The target was the chemotaxis protein CheW from an unclassified member of the Spirochaetota, or possibly one domain of it. CheW proteins couple bacterial chemoreceptors to the kinase CheA.

Target sequence: MGGFRMKGAATKRVIEESVEERMFVTISIGEDKFGVDVNKIQEIMGIPEIARVPNVMPFMKGVTNLRGKVIPLVDLRIKFHMPEREYDKLTVVMIAEIKGTLVGLIVDSVSDVISMPLSNIQKTPHFSSSFDTDCINGIGKLDDQIVIIIDVDKIFTDDELARISEE

The binding site lay mostly on beta strands, with a short helical stretch and some loop residues alongside. The starting binder was a helical miniprotein of 86 residues.

Starting binder sequence: MDLKKILRKAIDILPDEDNENYRRLRRYIEEFIRLDDREAQLAQLEPIIDVLKAIVDSLEEDDYIYLSMRYFYRVAILAYERRARQ

Computed backbone of the complex, before any changes:
């Protein structure tokens, strides 16, 4: 079937929009699976030695030295008000760039990298009050599982981020 | 997605040691970064994927770069597959 193909800006524009995809690293925190945009991730590592810092917010576990840079480490279970657990060999730190600042995000495990069309991500503008965070950008579906898409730039308030990244 | 920026992160975290596969990865990614032609980029992803796999296969799971190399390997595969579908 050699259908006539219209040449025009509108046709090309529609085709380009239909193929736009985003890549996410998938992680587990508690019983939930989350997705973080790959553009925000610098590297992923196992739990390092943590230098404790006194008088910090409950979710800040301390700092680590990564090739000469001091990186603050934040526990996302605590930030998301989940029950704490001891770290184990599956525990992962994602070094992420959050509003121009490097922060290590401690999560239960990392799974894979996925590619998802933007059309597969549903906005959650009026989700129930069952979630205690404002950082959710949407809900993606992967096979039969829900992936909660989070924006790392929204996990912390500006005041929290300033306290995390300074001194 | 800025694939050149992401792949540059992979060579930035490589250990400072004399390793044939680390040298190959650095060279192949530096060559990729200089390409602007989409078909040339797709072809250059093939050796990048092959050397990333060799690096991941050579690492113990408790090596500090293992998770990062596996992550970059998966990104490169998905990027290749997406471009090959066009």
């Amino acid at each position: 079937m050699g259908g006539f193909r219209m040449k025009g800006a509108a046709t090309k524009r529609v085709i380009e929009e239909s193929v736009e995809e985003r890549m996410f690293v998938t992680i587990s925190i508690g019983e939930d699976k989350f997705g973080v945009d790959v553009n925000k991730i610098q590297e992923i590592m196992g739990i390092p030695e943590i230098a404790r810092v006194p008088n910090v917010m409950p979710f800040m576990k301390g700092v680590t030295n990564l090739r000469g840079k001091v990186i603050p480490l934040v526990d996302l279970r605590i930030k998301f008000h989940m029950p704490e657990r001891e770290y184990d060999k599956l525990t992962v730190v994602m070094i992420a760039e959050i509003k121009g600042t490097l922060v290590g995000l401690i999560v239960d495990s990392v799974s894979d990298v996925i590619s998802m069309p933007l059309s597969n991500i549903q906005k959650t503008p009026h989700f129930s009050s069952s979630f205690d965070t404002d950082c959710i950008n949407g809900i993606g579906k992967l096979d039969d599982q829900i992936v909660i898409i989070i924006d790392v730039d929204k996990i912390f308030t500006d005041d929290e981020l300033a306290r995390i990244s300074e001194e | 997605m800025d694939l050149k920026k992401i792949l540059r992160k992979a060579i930035d975290i490589l250990p400072d040691e004399d390793n044939e596969n680390y040298r190959r990865l650095r060279r192949y990614i530096e060559e990729f970064i200089r390409l602007d032609d989409r078909e040339a980029q797709l072809a250059q992803l093939e050796p990048i994927i092959d050397v990333l796999k060799a690096i991941v296969d050579s690492l113990e799971e408790d090596d500090y770069i293992y998770l990062s190399m596996r992550y970059f390997y998966r990104v490169a595969i998905l990027a290749y597959e997406r471009r090959a579908r066009q």

The binder's fourth helix ran across a hydrophobic patch formed by target M23, V38, I41, I44, M45, V113 and I114, and formed salt bridges with target D112 and E21. Its first helix lay beside target Q42 and E43. All structures here were computed, and each change in binding was a model's estimate rather than a measurement. A script chose the substitutions, applying them each time to the best design so far.

The first step combined R74E and L78F in the binder's fourth helix, and computed binding went down sharply. R74 had formed a salt bridge with target D112 and rested against V113. Glutamate lost the bridge, brought a like charge near D112 and only grazed V113. Phenylalanine at 78 reached target M23 and S115 but gave up the leucine's contacts with V113 and I114, and the bridge from binder R85 to target E21 also disappeared. Either substitution could have been costly, and neither was kept.

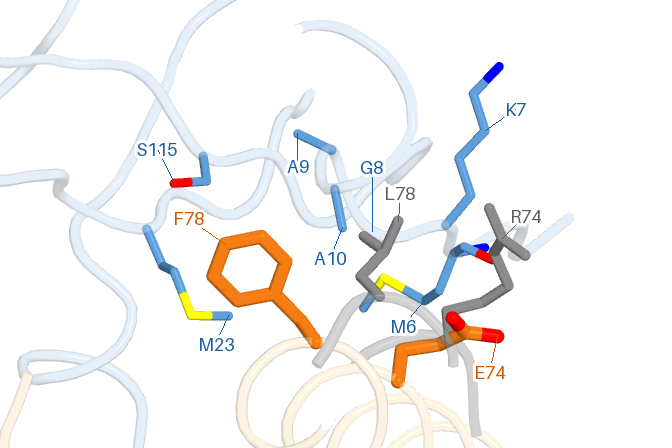
Binder substitutions L78F and R74E near target M23 and S115, with old side chains in gray, new ones in orange and target residues in blue. These views use one predicted model apiece and draw its polar contacts as dashes; a bond that most other predictions lack is treated as absent in the text.

Next came K9F in the first helix, which was predicted to stabilize the complex. The lysine had hydrogen-bonded to the backbone of target I41 and leaned on Q42. Phenylalanine gave up the hydrogen bond but stayed against Q42, while binder I6 gained a contact with target V38. A flat, rigid ring may have covered the glutamine better than a flexible, charged chain did. This variant became the best design so far.

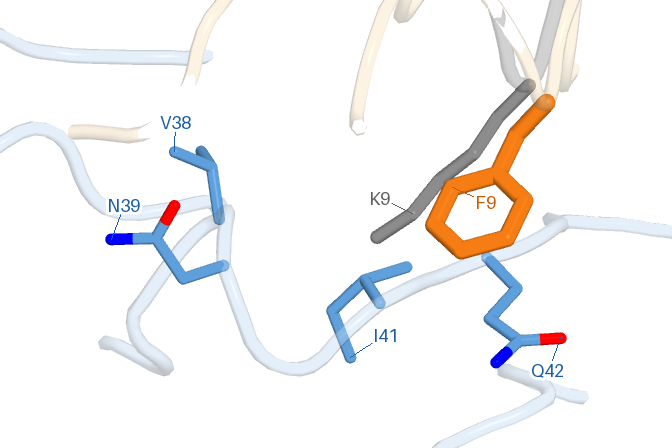
Binder substitution K9F, with target V38, N39, I41 and Q42.

With F9I and V75G together, the design was far less likely to bind, by the model. No reliable pose emerged, so the new contacts could not be read. F9 had lain against target Q42, and binder V75 against target V113. Isoleucine offers no flat face, while glycine removes a hydrophobic side chain and tends to loosen a helix. Both were plausible causes, and the pair was dropped.

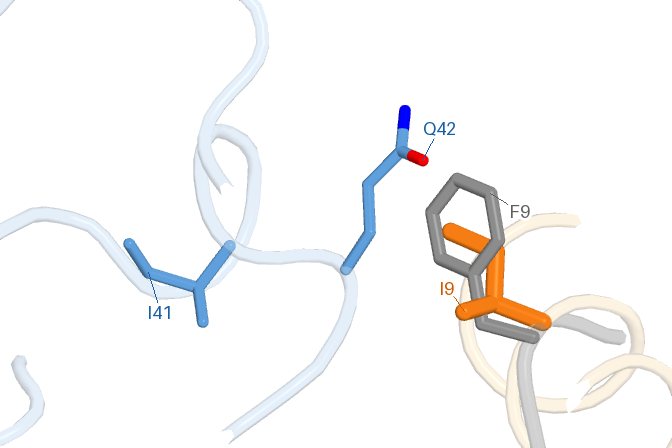
Binder substitution F9I beside target I41 and Q42, with the variant laid onto the earlier design's pose.

S68R, made alone in the fourth helix, weakened the modelled interaction greatly. The serine had formed two hydrogen bonds to the backbone of target I44, one of them through its own backbone. With arginine there, the model could not place the binder with confidence. Such a close approach to a strand probably left room only for a small side chain, and serine's hydroxyl suited the exposed backbone. S68 stayed.

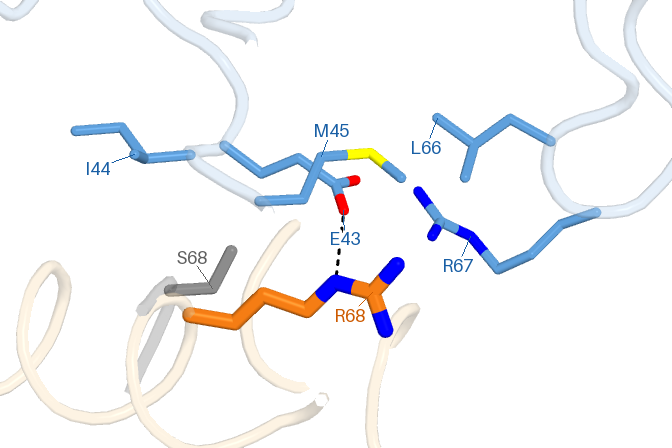
Binder substitution S68R, with target E43, I44, M45, L66 and R67.

The following step paired I13V with R82Q, and computed binding went up. In the first helix, valine lay against target E43 just as isoleucine had. Near the end of the fourth helix, R82 had only brushed target E21, and glutamine brushed both E21 and M23. These small differences did not explain the gain or show which substitution supplied it. Both were carried forward.

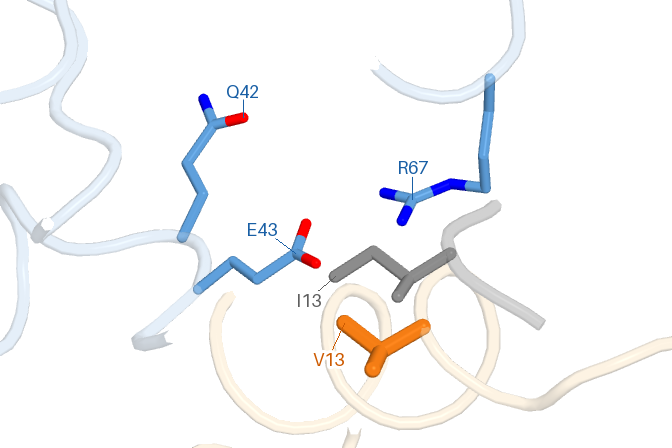
Binder substitution I13V, with target Q42, E43 and R67.

Changing the first helix by I6N was predicted to destabilize the complex. Isoleucine had nestled against target V38, whereas asparagine made only glancing contact with V38 and I41. A polar amide is a poor partner for these greasy side chains, so lost hydrophobic packing was the likely cause. The isoleucine was retained.

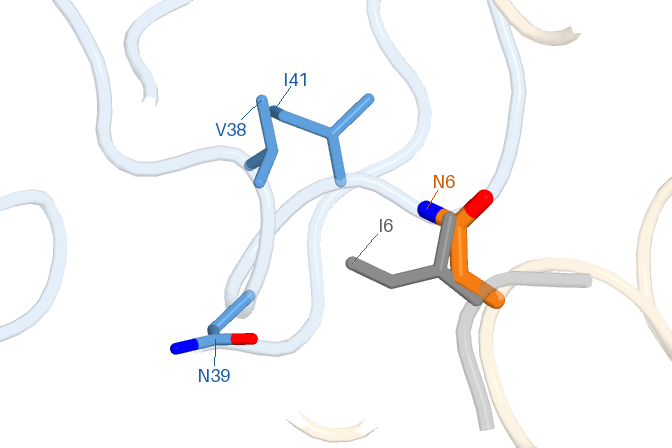
Binder substitution I6N, with target V38, N39 and I41.

R85K, near the binder's C-terminus, left computed binding essentially unchanged. Lysine formed a salt bridge with target E21, as arginine had, which suggested that either positive side chain could serve here. With nothing gained, the best design so far kept R85.

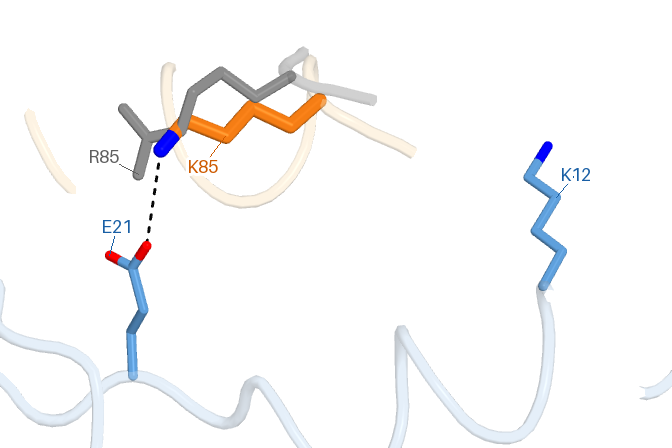
Binder substitution R85K, with target K12 and E21.

When F9M was combined with E39K, the modelled interaction got much weaker. Methionine still lay against target Q42, and binder position 39, in the third helix, had no lasting contact with the target before or after. The contacts therefore left the drop unexplained. A flexible methionine may have been a poor replacement for the ring, but the charge reversal could also have affected the binder's own fold. Neither was adopted.

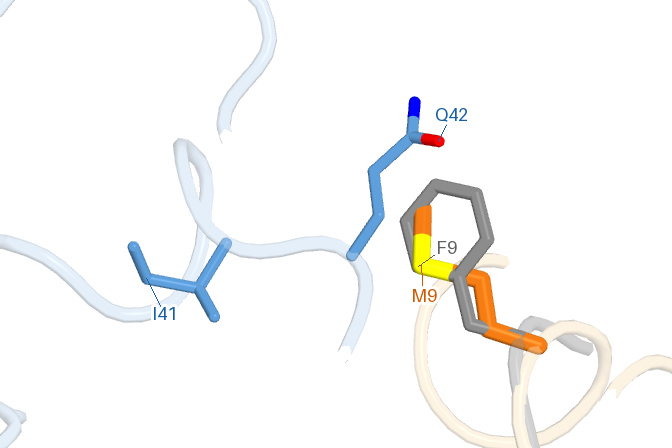
Binder substitution F9M, with target I41 and Q42.

Y64F, in the loop before the fourth helix, made the design less likely to bind, by the model. The tyrosine had just skimmed target I44 and M45. Phenylalanine settled against target M45 and L66, and the binder shifted on the target. Closer local packing may thus have come at the expense of the fit elsewhere, and Y64 remained.

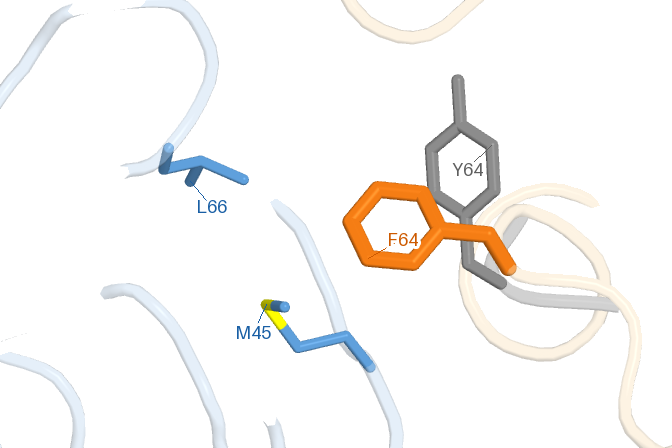
Binder substitution Y64F, with target M45 and L66.

The next step introduced two tyrosines, D2Y and F9Y, and computed binding went down. Binder D2 had made a backbone hydrogen bond to target N39, which gave way to tyrosine packing against V38 and N39. Y9 kept the contact with target Q42. Binder K5 gained a hydrogen bond to the backbone of target N39, and binder L78 reached target S115, but these additions did not compensate. The loss could not be assigned to either tyrosine, and both were discarded.

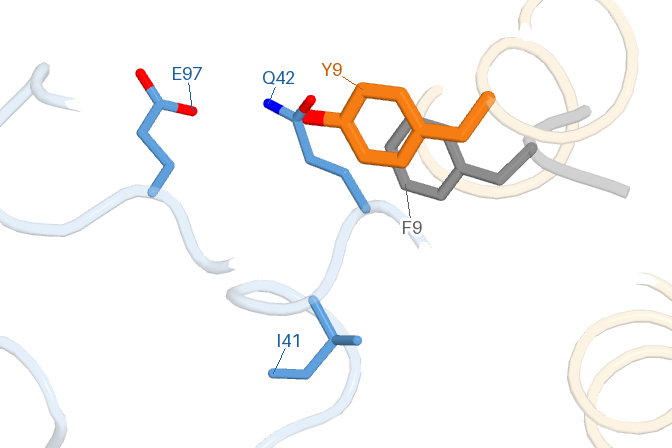
Binder substitution F9Y, with target I41, Q42 and E97.

R38E in the third helix and A84T in the fourth made no appreciable difference to the modelled interaction. Neither binder position held a persistent contact with the target, with the old side chain or the new. That probably explained why even a charge reversal was tolerated. The best design so far stayed as it was.

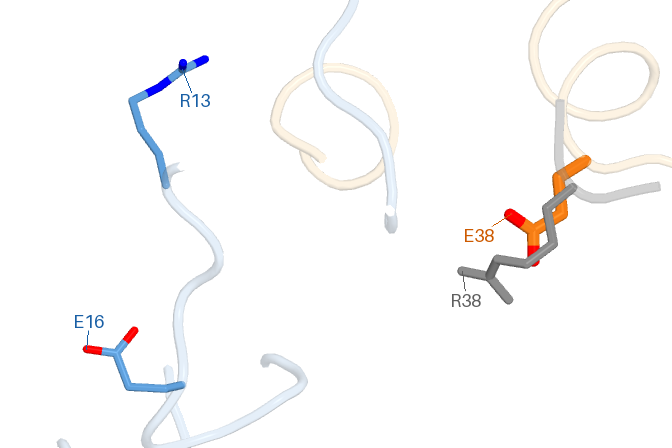
Binder substitution R38E, with target R13 and E16.

M1P together with Y71F was predicted to stabilize the complex. At the N-terminus, proline kept the methionine's contact with target M23 but lost the one with V38. In the fourth helix, F71 sat among target V38, I41, I44 and V113 as the tyrosine had, without the hydroxyl's hydrogen bond to the V38 backbone. Binder R74 gained a hydrogen bond to the backbone of target V113, binder V75 reached target V38, and binder L78 reached target S115. A purely nonpolar ring may have let the helix seat more closely, although the proline could also have contributed. Both substitutions were kept.

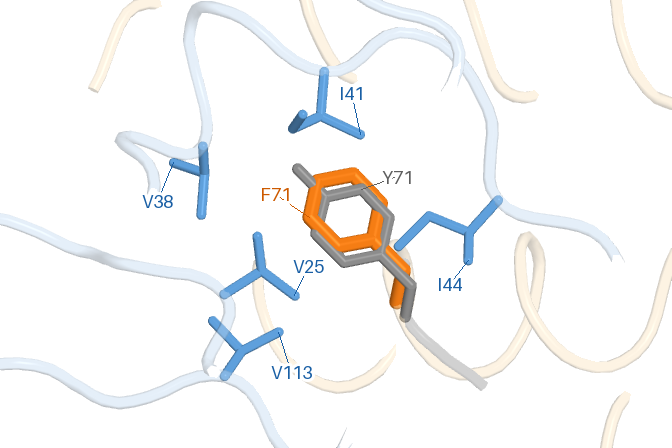
Binder substitution Y71F, with target V25, V38, I41, I44 and V113.

Under Y64G and S68M, computed binding fell steeply. The binder took up a different pose, in which methionine lay against target V92 and V110 in place of the serine's hydrogen bonds to I44. Y64 had lightly touched target M45 and R67, while glycine only grazed L90. The result agreed with the idea that position 68 had little room, though removing the loop's aromatic ring may have added to the loss. The variant was set aside.

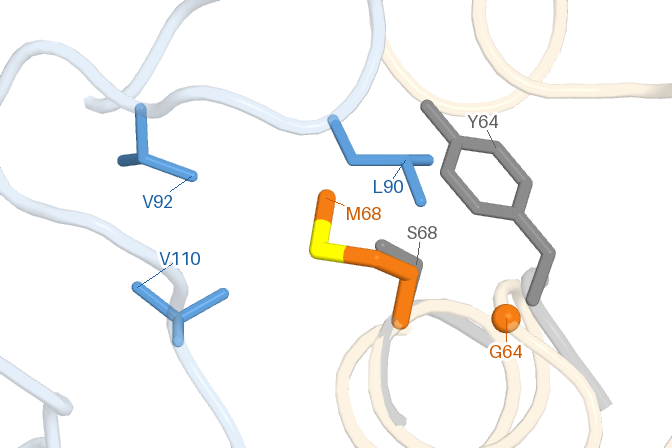
Binder substitutions S68M and Y64G near target L90, V92 and V110, with the old binder laid onto the new pose.

I6F with S68D also made the modelled interaction far weaker, and no dependable pose was found. I6 had rested on target V38, where a phenylalanine may have been too bulky. Aspartate is fairly small, but it is charged and cannot donate a hydrogen bond to the backbone of target I44 as serine's hydroxyl can. The two effects could not be separated, and neither substitution was carried forward.

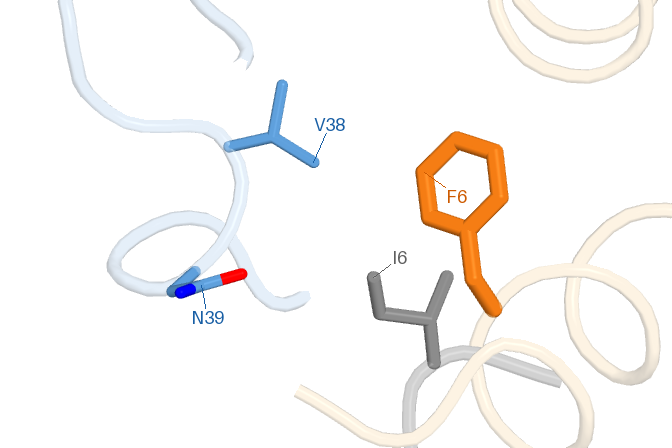
Binder substitution I6F, with target V38 and N39.

After Y64R and L67Y, the design was about as likely to bind as before, by the model. Arginine, like the tyrosine it replaced, made only faint contacts, now with target I44 and M45. At 67, leucine had covered target I44 and M45, while tyrosine kept I44 and extended to V92 and V110. Binder R70 gained a hydrogen bond to the backbone of target V110, and binder F71 reached target V25. The new contacts seemed to offset the lost ones and no more, so the pair was not adopted.

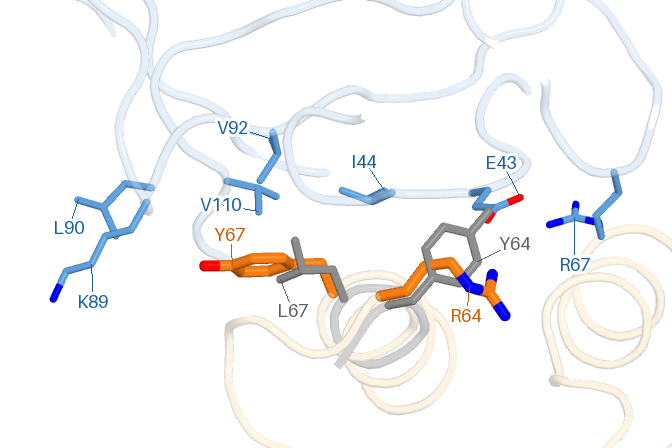
Binder substitutions L67Y and Y64R, with target I44, R67, V92 and V110 among the residues drawn.

The best design overall carried M1P, K9F, I13V, Y71F and R82Q. Its computed binding was far stronger than that of the starting binder, and the model was confident in its interface.

Final binder sequence: PDLKKILRFAIDVLPDEDNENYRRLRRYIEEFIRLDDREAQLAQLEPIIDVLKAIVDSLEEDDYIYLSMRFFYRVAILAYEQRARQ

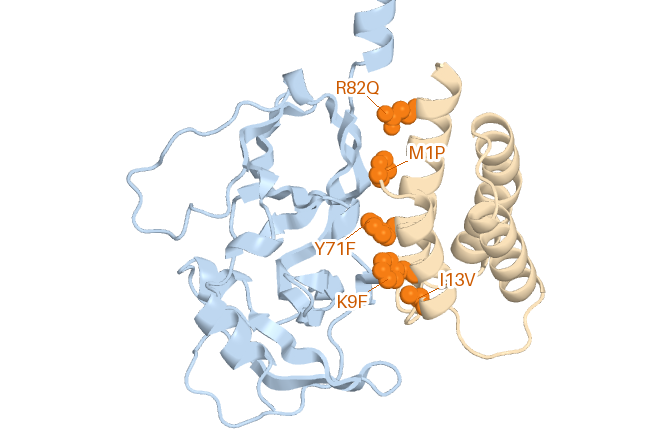
The final complex, with the target in pale blue, the binder in pale orange and the side chains that differ from the start as orange spheres.

The predictions favored a binder whose fourth helix presented a hydrophobic face to the target's strands. Binder F71 sat among target V38, I41, I44 and V113, flanked by L67 on I44 and M45, V75 on V38 and V113, and L78 on M23, V113, I114 and S115. Serine was favored at binder position 68, hydrogen-bonded to the backbone of target I44. Positive side chains at binder 74 and 85 matched target D112 and E21, with lysine doing as well as arginine at 85. In the first helix, the model favored isoleucine at 6 against target V38 and phenylalanine at 9 against target Q42.

The clearest things to avoid, each tested alone, were arginine at binder 68, a polar asparagine at 6 and the pose-shifting phenylalanine at 64. Paired substitutions also argued, less directly, against other replacements for S68 or F9, an acid at 74, glycine at 75 and a bulky ring at 78. Across these predictions, keeping the close fit and backbone pairing of the fourth helix appeared to matter more than adding contacts at its edges.